# Side-chain swaps in an antibody against 6-O-methylguanine-DNA methyltransferase

The starting design is an antibody Fv that sits against helices and loops of 6-O-methylguanine-DNA methyltransferase, a DNA repair protein, here from Debaryomycetaceae. Every structure and outcome below is predicted, and none is measured.

Target: MKITDESKVFYHSVYALIGKIPYGKVTSYGHIAYLLNRPQNSRLVGSSLKHLKFIAESLNREANPEDIIEPESVPWWRVISSAGKISPRGNSDNESRQARFLREEGVEVSNAYRIDLEKYGWFPDEVDF

Starting design: VH: EVQLVQSGAEVKKPGSSVKVSCKASGYSSDIYKLSWVRQAPGQGLEWMGEIIPMFGLAYYAQKFQGRVTITADESTSTAYMELSSLRSEDTAVYYCARSGGLMDTGLAYWGQGTLVTVSS VL: NFMLTQPHSVSESPGKTVTISCTRSSGSIERSFVQWYQQRPGSAPTTVIYRNNERPSGVPDRFSGSIDSSSNSASLTISGLKTEDEADYYCQSYDIIDEVEVFGGGTKLTVL

Modelled complex:
């Protein structure tokens, strides 16, 4: 998979921003895209999380040590749909893993994989890097 | 410059399916969205769905969920839209369209359109 | 998802200025960028404005776009109207919540 320089900047920005989501909080794919000033790219945010390990490996081939992305350190489980729902991922085990990770952070996740965004949502207008 | 060339016009019976192709040529970004937009005679533009060809991920407007399938073949730079269970109200010009790149908003490049006529 | 409402038609004389409105029914117009497309009869649409107020290369500067948060609307303004500007115009924006593209109903511009 070849990733252009333009796309590399986008992926690094997505993963860095996701790292700013507080422990025990969630945000939406759309809000991440909004914070990056790319509101039309919410689906691409979702795709970057679905393919996190593969994209990180590709980015890391050319990265300086300080820019290495460790997939395990990116809190991908804190990103859900704008409806407050854990999104399907094509692998049934991933939905249950996301729910487990969130519950371990004290986030209430229903049996239908729903989360109260009024209680657990994180939707700032901007984020400082 | 990106150019999008669509397959030719089709006449279909109610209840059948149609598959329209959209072949891209010219320079392109590695990641982009390709959308399908239709226009019934004398009517406005209606978004049907999109695909991110690099990932093979398609997304559909709720109105078309279950009837539309959007696919892409990166090896031929060709996207496809298939609409099943055709009705007379599906008579329209079907456009493929895509952004200029990941960074751009909207649909910078449009195919010439494919007329699909559904008649008994 | 929200709707984008445009007047069905507008008309104006050559050399004058016309403004086409695009009102968002729910949620803020500022949440997503607005695009404007021009469609001449028998042709595919072409972009005249993207990102609210930016013009693609080759689009005359007499085309401009704006956003009005108080009316929750976008506007396409065409100054110095020419007969070649006679076309249908569509606004379009992205619904972040439902993750779909939304088009306005379209406006037929007549240049008399």

Numbering is sequential along each chain and follows no antibody scheme. Binder residues carry VH or VL, and all other numbered residues are the target's.

The Fv gathers around the target stretch from Pro39 to Leu44. VL Phe33, VL Tyr94 and VL Ile96 surround Pro39, while VH Glu50 and VL Glu99 form salt bridges with Arg43. The VH loops also reach the target's N-terminus. Each candidate is built on the running best, initially this design, and compared with it.

## 1. VL F33Y

Problem: Does VL F33Y leave binding unchanged?

Solution: No, predicted binding goes down. VL Phe33, in CDR-L1, rests against Pro39. Tyrosine adds only a hydroxyl, but the candidate cannot be placed reliably on the target, so the cause is unclear. The swap is dropped.

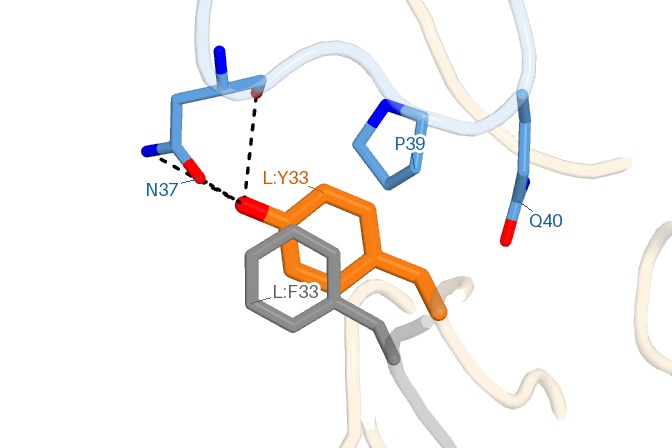
VL F33Y beside target Asn37, Pro39 and Gln40, with the old side chain gray, the new one orange and target residues blue. The close-ups each come from a single predicted structure, whose polar contacts are dashed; a bond that most other predictions lack is treated as absent in the text.

## 2. VH D30L and VL Y94Q

Problem: Is VH D30L with VL Y94Q positive, negative or null for affinity?

Solution: Strongly negative, by prediction. VH Asp30, in CDR-H1, hydrogen-bonds to Thr4 and Ser7, which a leucine side chain cannot do. VL Tyr94, in CDR-L3, lies against Pro39 and Gln40 and hydrogen-bonds to Ser42, and glutamine lacks its broad ring. No dependable structure emerges, and either swap could be responsible. Neither is kept.

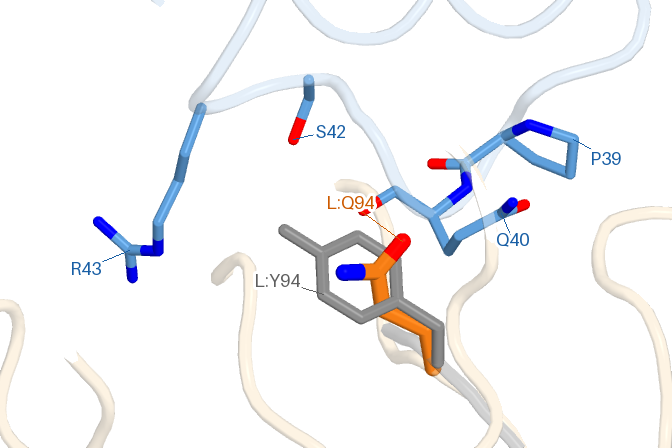
VL Y94Q, laid onto the earlier design's pose, near target Pro39, Gln40, Ser42 and Arg43.

## 3. VH D30P and VH Y59N

Problem: Judge the candidate with VH D30P and VH Y59N: does binding drop?

Solution: Yes, it is predicted to drop sharply. Proline lacks the hydrogen-bonding carboxylate of VH Asp30 and constrains the backbone. Asparagine offers less surface than VH Tyr59, which leans on Arg43 from CDR-H2. The new contacts are uncertain and the two effects cannot be separated. The starting design stays.

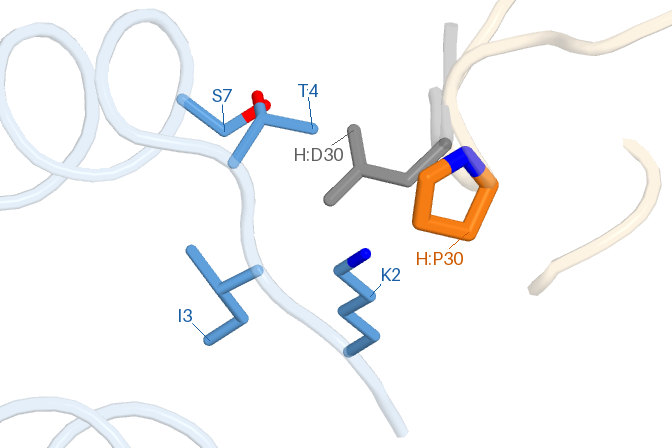
VH D30P near target Lys2, Ile3, Thr4 and Ser7.

## 4. VH Y59R

Problem: Does VH Y59R leave binding unchanged?

Solution: No, computed binding goes far down. An aromatic ring is a good partner for Arg43, whereas a second arginine brings a like charge. Repulsion is a plausible cause, though there is no trustworthy pose to confirm it. Tyrosine remains.

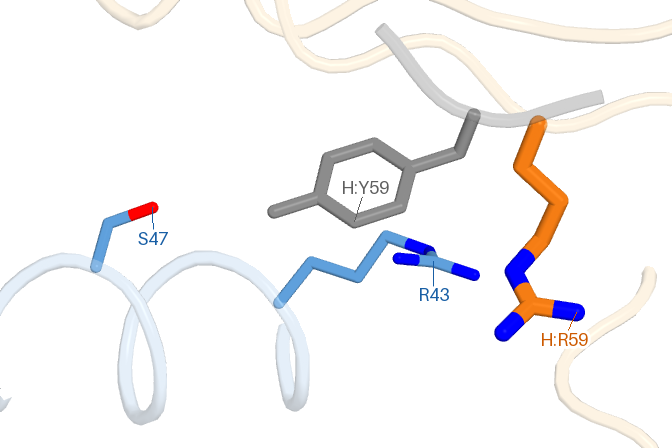
VH Y59R near target Arg43 and Ser47.

## 5. VH F55L and VL R51K

Problem: How does VH F55L with VL R51K rate for affinity: positive, negative or null?

Solution: Positive, in the prediction. VH Phe55, in CDR-H2, touches Met1, Ser47 and His51, while the smaller leucine meets just Met1. VL Arg51, in CDR-L2, only grazes Asn37, and lysine finds no lasting partner.

Elsewhere, VL Arg31 gains a salt bridge to Asp125, VL Ser32 meets Pro39, VH Met54 shifts from Met1 to Lys2, and VH Ile31 leaves Tyr11. The Fv may settle more favorably, but neither swap can be credited alone. Both enter the running best.

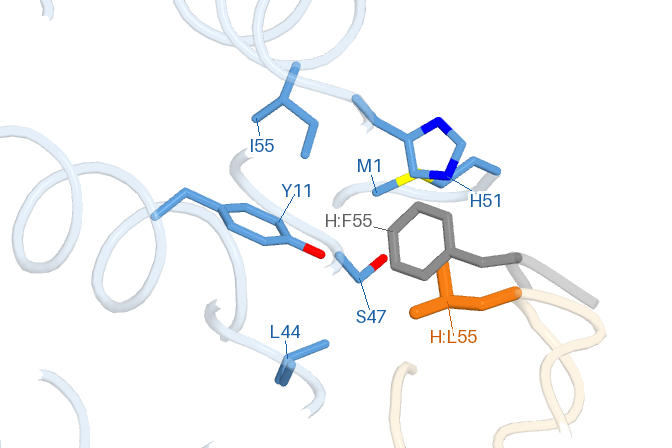
VH F55L with target Met1, Ser47, His51 and their neighbors.

## 6. VL F33H and VL E99S

Problem: Judge the pairing of VL F33H and VL E99S: does binding drop?

Solution: Yes, modelled binding drops steeply. VL Glu99, in CDR-L3, hydrogen-bonds to Ser42 and pairs with the charge of Arg43, and serine is short and neutral. Histidine puts a smaller, more polar ring where VL Phe33 meets Asn37 and Pro39. Either change could hurt, and the candidate has no reliable placement. Both are discarded.

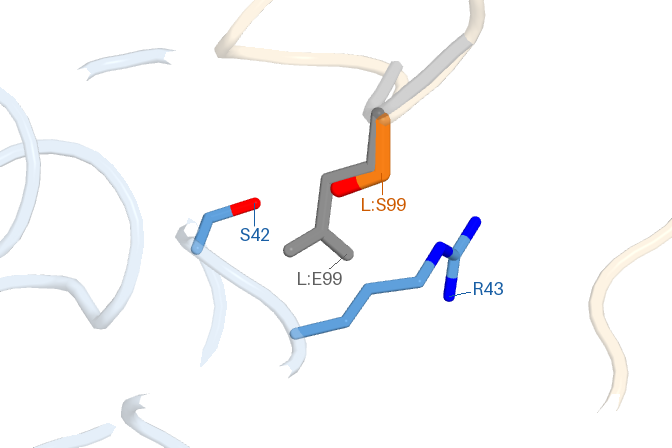
VL E99S, laid onto the earlier design's pose, near target Ser42 and Arg43.

## 7. VL E99Q

Problem: Does VL E99Q leave binding unchanged?

Solution: No, predicted binding falls a long way. Glutamine keeps glutamate's length and can still hydrogen-bond, but it cannot form the salt bridge with Arg43. Although the pose is uncertain, so conservative a swap suggests that the charge itself matters. Glutamate stays.

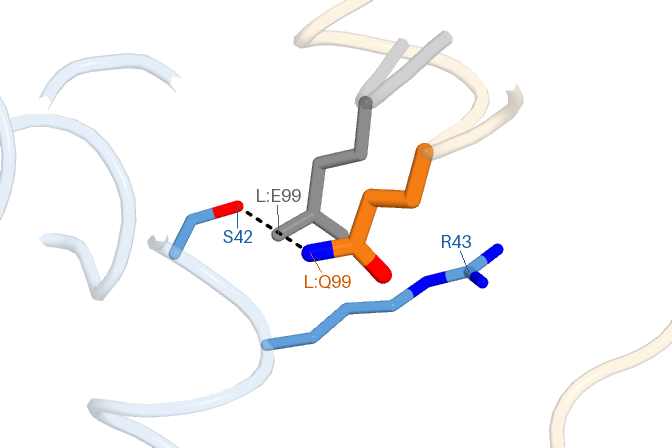
VL E99Q near target Ser42 and Arg43.

## 8. VH L55I

Problem: Is VH L55I positive, negative or null for affinity?

Solution: Most likely null, as predicted binding is about the same. Both isomers touch Met1, so the position of the branch seems to matter little. VH Met103 gains a backbone hydrogen bond with Glu6, and VL Arg31 trades its Asp125 salt bridge for a hydrogen bond to His31. The running best keeps leucine.

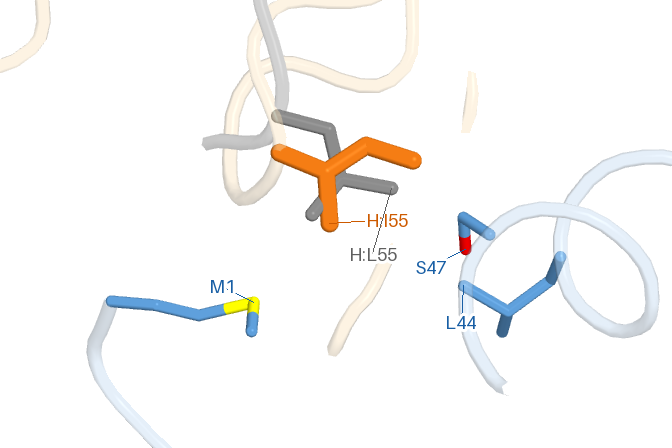
VH L55I near target Met1, Leu44 and Ser47.

## 9. VL I96D

Problem: Judge the VL I96D candidate: does binding drop?

Solution: No, it is predicted to climb a great deal. VL Ile96, in CDR-L3, contacts Gly30 and Pro39, and aspartate retains only Gly30. VL Arg31 again moves from Asp125 to His31, but that shift came with no gain in candidate 8. The contacts do not explain so large an effect, though a polar side chain may suit the nearby target backbone better. The swap joins the running best.

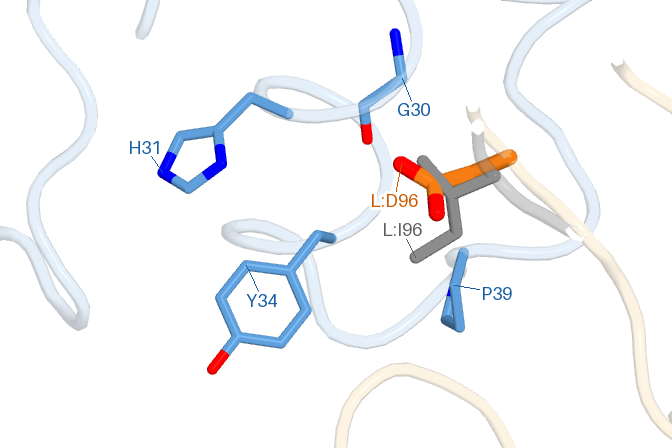
VL I96D near target Gly30, His31, Tyr34 and Pro39.

## 10. VH L55F and VL F33Y

Problem: Do VH L55F and VL F33Y together leave binding unchanged?

Solution: No, computed binding goes down. VH Leu55 touches Met1 and Ser47 in the running best. Phenylalanine gives up Met1 and adds target Leu44, His51 and Ile55, while VL Tyr33 keeps Pro39 but loses Asn37. Wider contact evidently guarantees nothing. VL F33Y was unfavorable alone in candidate 1 and may account for the decline. Neither swap is kept.

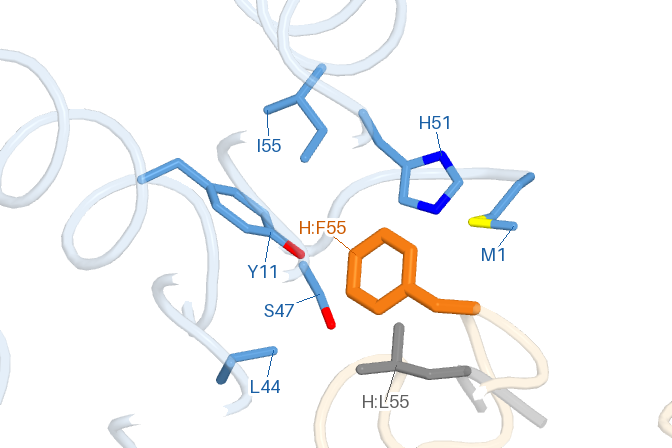
VH L55F with target Met1, Leu44, Ser47, His51 and Ile55.

## 11. VL Y94W

Problem: How does VL Y94W rate for affinity: positive, negative or null?

Solution: Negative, as modelled. Tryptophan still lies against Pro39 and Gln40, but it hydrogen-bonds to the Pro39 backbone in place of Ser42. VL Asp96 also loses touch with Gly30. The missing hydroxyl or the bulkier ring could be the cost. Tyrosine stays.

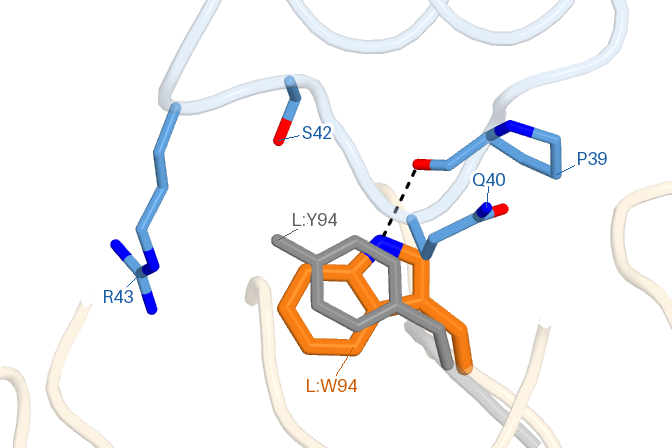
VL Y94W near target Pro39, Gln40, Ser42 and Arg43.

## 12. VL D96N

Problem: Judge the VL D96N candidate: does binding drop?

Solution: No, predicted binding climbs. Asparagine keeps the Gly30 contact and adds hydrogen bonds to the backbones of Gly30 and Pro39. Unlike aspartate, its amide can donate to backbone carbonyls, which probably explains the gain. VH Leu102 also picks up a backbone hydrogen bond with Asn41. This candidate becomes the running best.

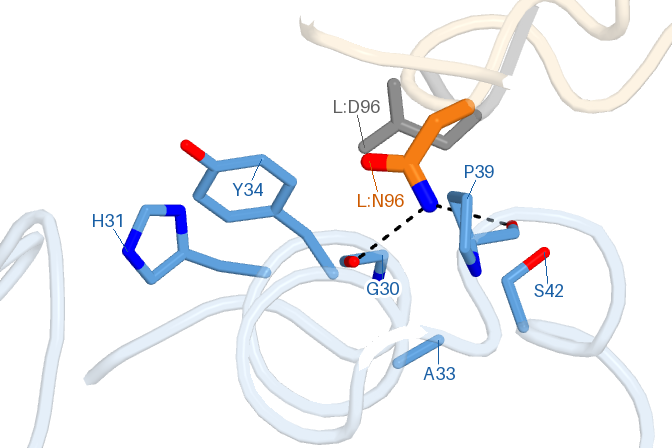
VL D96N with target Gly30, Pro39 and their neighbors.

## 13. VH L57D and VL Y94W

Problem: Do VH L57D and VL Y94W together leave binding unchanged?

Solution: No, modelled binding goes far down. VH Leu57, in CDR-H2, has no stable partner, whereas aspartate hydrogen-bonds to Ser47 and His51 and forms a salt bridge with Lys50. However, VL Trp94 again swaps the Ser42 bond for one to the Pro39 backbone, VL Asn96 loses Gly30, and VL Ser32 leaves Pro39. These losses may outweigh the new bonds, although the effect of VH L57D alone is unknown. Both swaps are dropped.

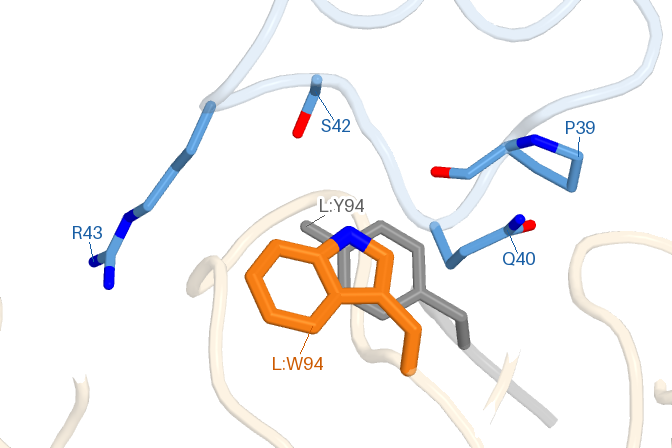
VL Y94W beside target Pro39, Gln40, Ser42 and Arg43.

## 14. VL F33Y

Problem: On the current running best, is VL F33Y positive, negative or null for affinity?

Solution: Strongly negative, by prediction. The ring stays on Pro39, and packing against Asn37 gives way to a hydrogen bond. VH Asp30 also regains its hold on Thr4. These contacts do not explain the loss, though stripping water from the hydroxyl may cost more than its bond repays. Phenylalanine stays.

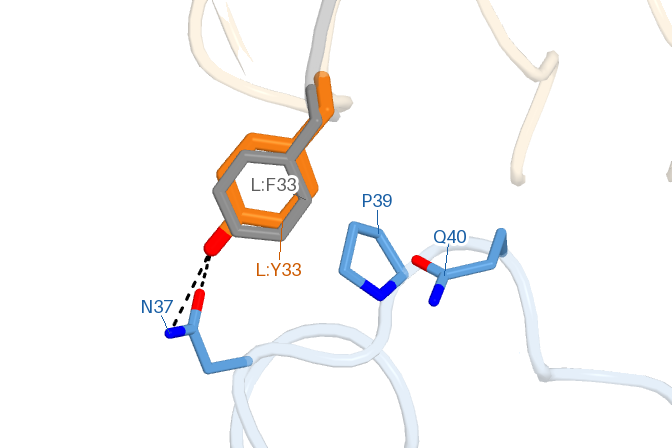
VL F33Y near target Asn37, Pro39 and Gln40.

## What this target wants

The best design overall is candidate 12, which is predicted to bind far better than the start and has a confidently modelled interface. It differs from the start by VH F55L, VL R51K and VL I96N.

Final design: VH: EVQLVQSGAEVKKPGSSVKVSCKASGYSSDIYKLSWVRQAPGQGLEWMGEIIPMLGLAYYAQKFQGRVTITADESTSTAYMELSSLRSEDTAVYYCARSGGLMDTGLAYWGQGTLVTVSS VL: NFMLTQPHSVSESPGKTVTISCTRSSGSIERSFVQWYQQRPGSAPTTVIYKNNERPSGVPDRFSGSIDSSSNSASLTISGLKTEDEADYYCQSYDNIDEVEVFGGGTKLTVL

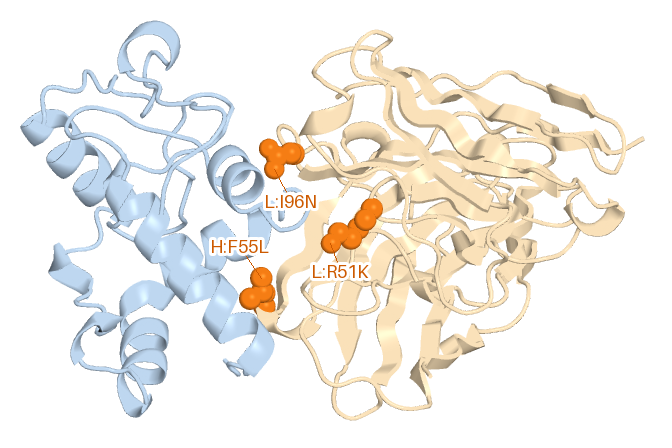
The whole final complex, with the target pale blue, the binder pale orange and side chains that differ from the start as orange spheres.

Around Arg43, the predictions favor negative charge at VL 99 and an aromatic ring at VH 59. VH Glu50 supplies another salt bridge, and CDR-H3 covers Glu6, Phe10, Gln40 and Leu44, though no swap tests either.

Around Pro39, they favor phenylalanine at VL 33, tyrosine at VL 94 and a small polar side chain at VL 96, with asparagine the best of those tried. Near Met1, leucine and isoleucine serve about equally at VH 55, although the benefit of leucine is never separated from that of VL R51K.

The predictions argue against neutralizing VL Glu99, placing arginine at VH 59, adding a hydroxyl at VL 33 or enlarging VL Tyr94 to tryptophan. Replacing VH Asp30 also fares poorly, but is seen only in paired swaps. New hydrogen bonds are not enough by themselves, and the favored designs preserve the fit around Pro39, Ser42 and Arg43.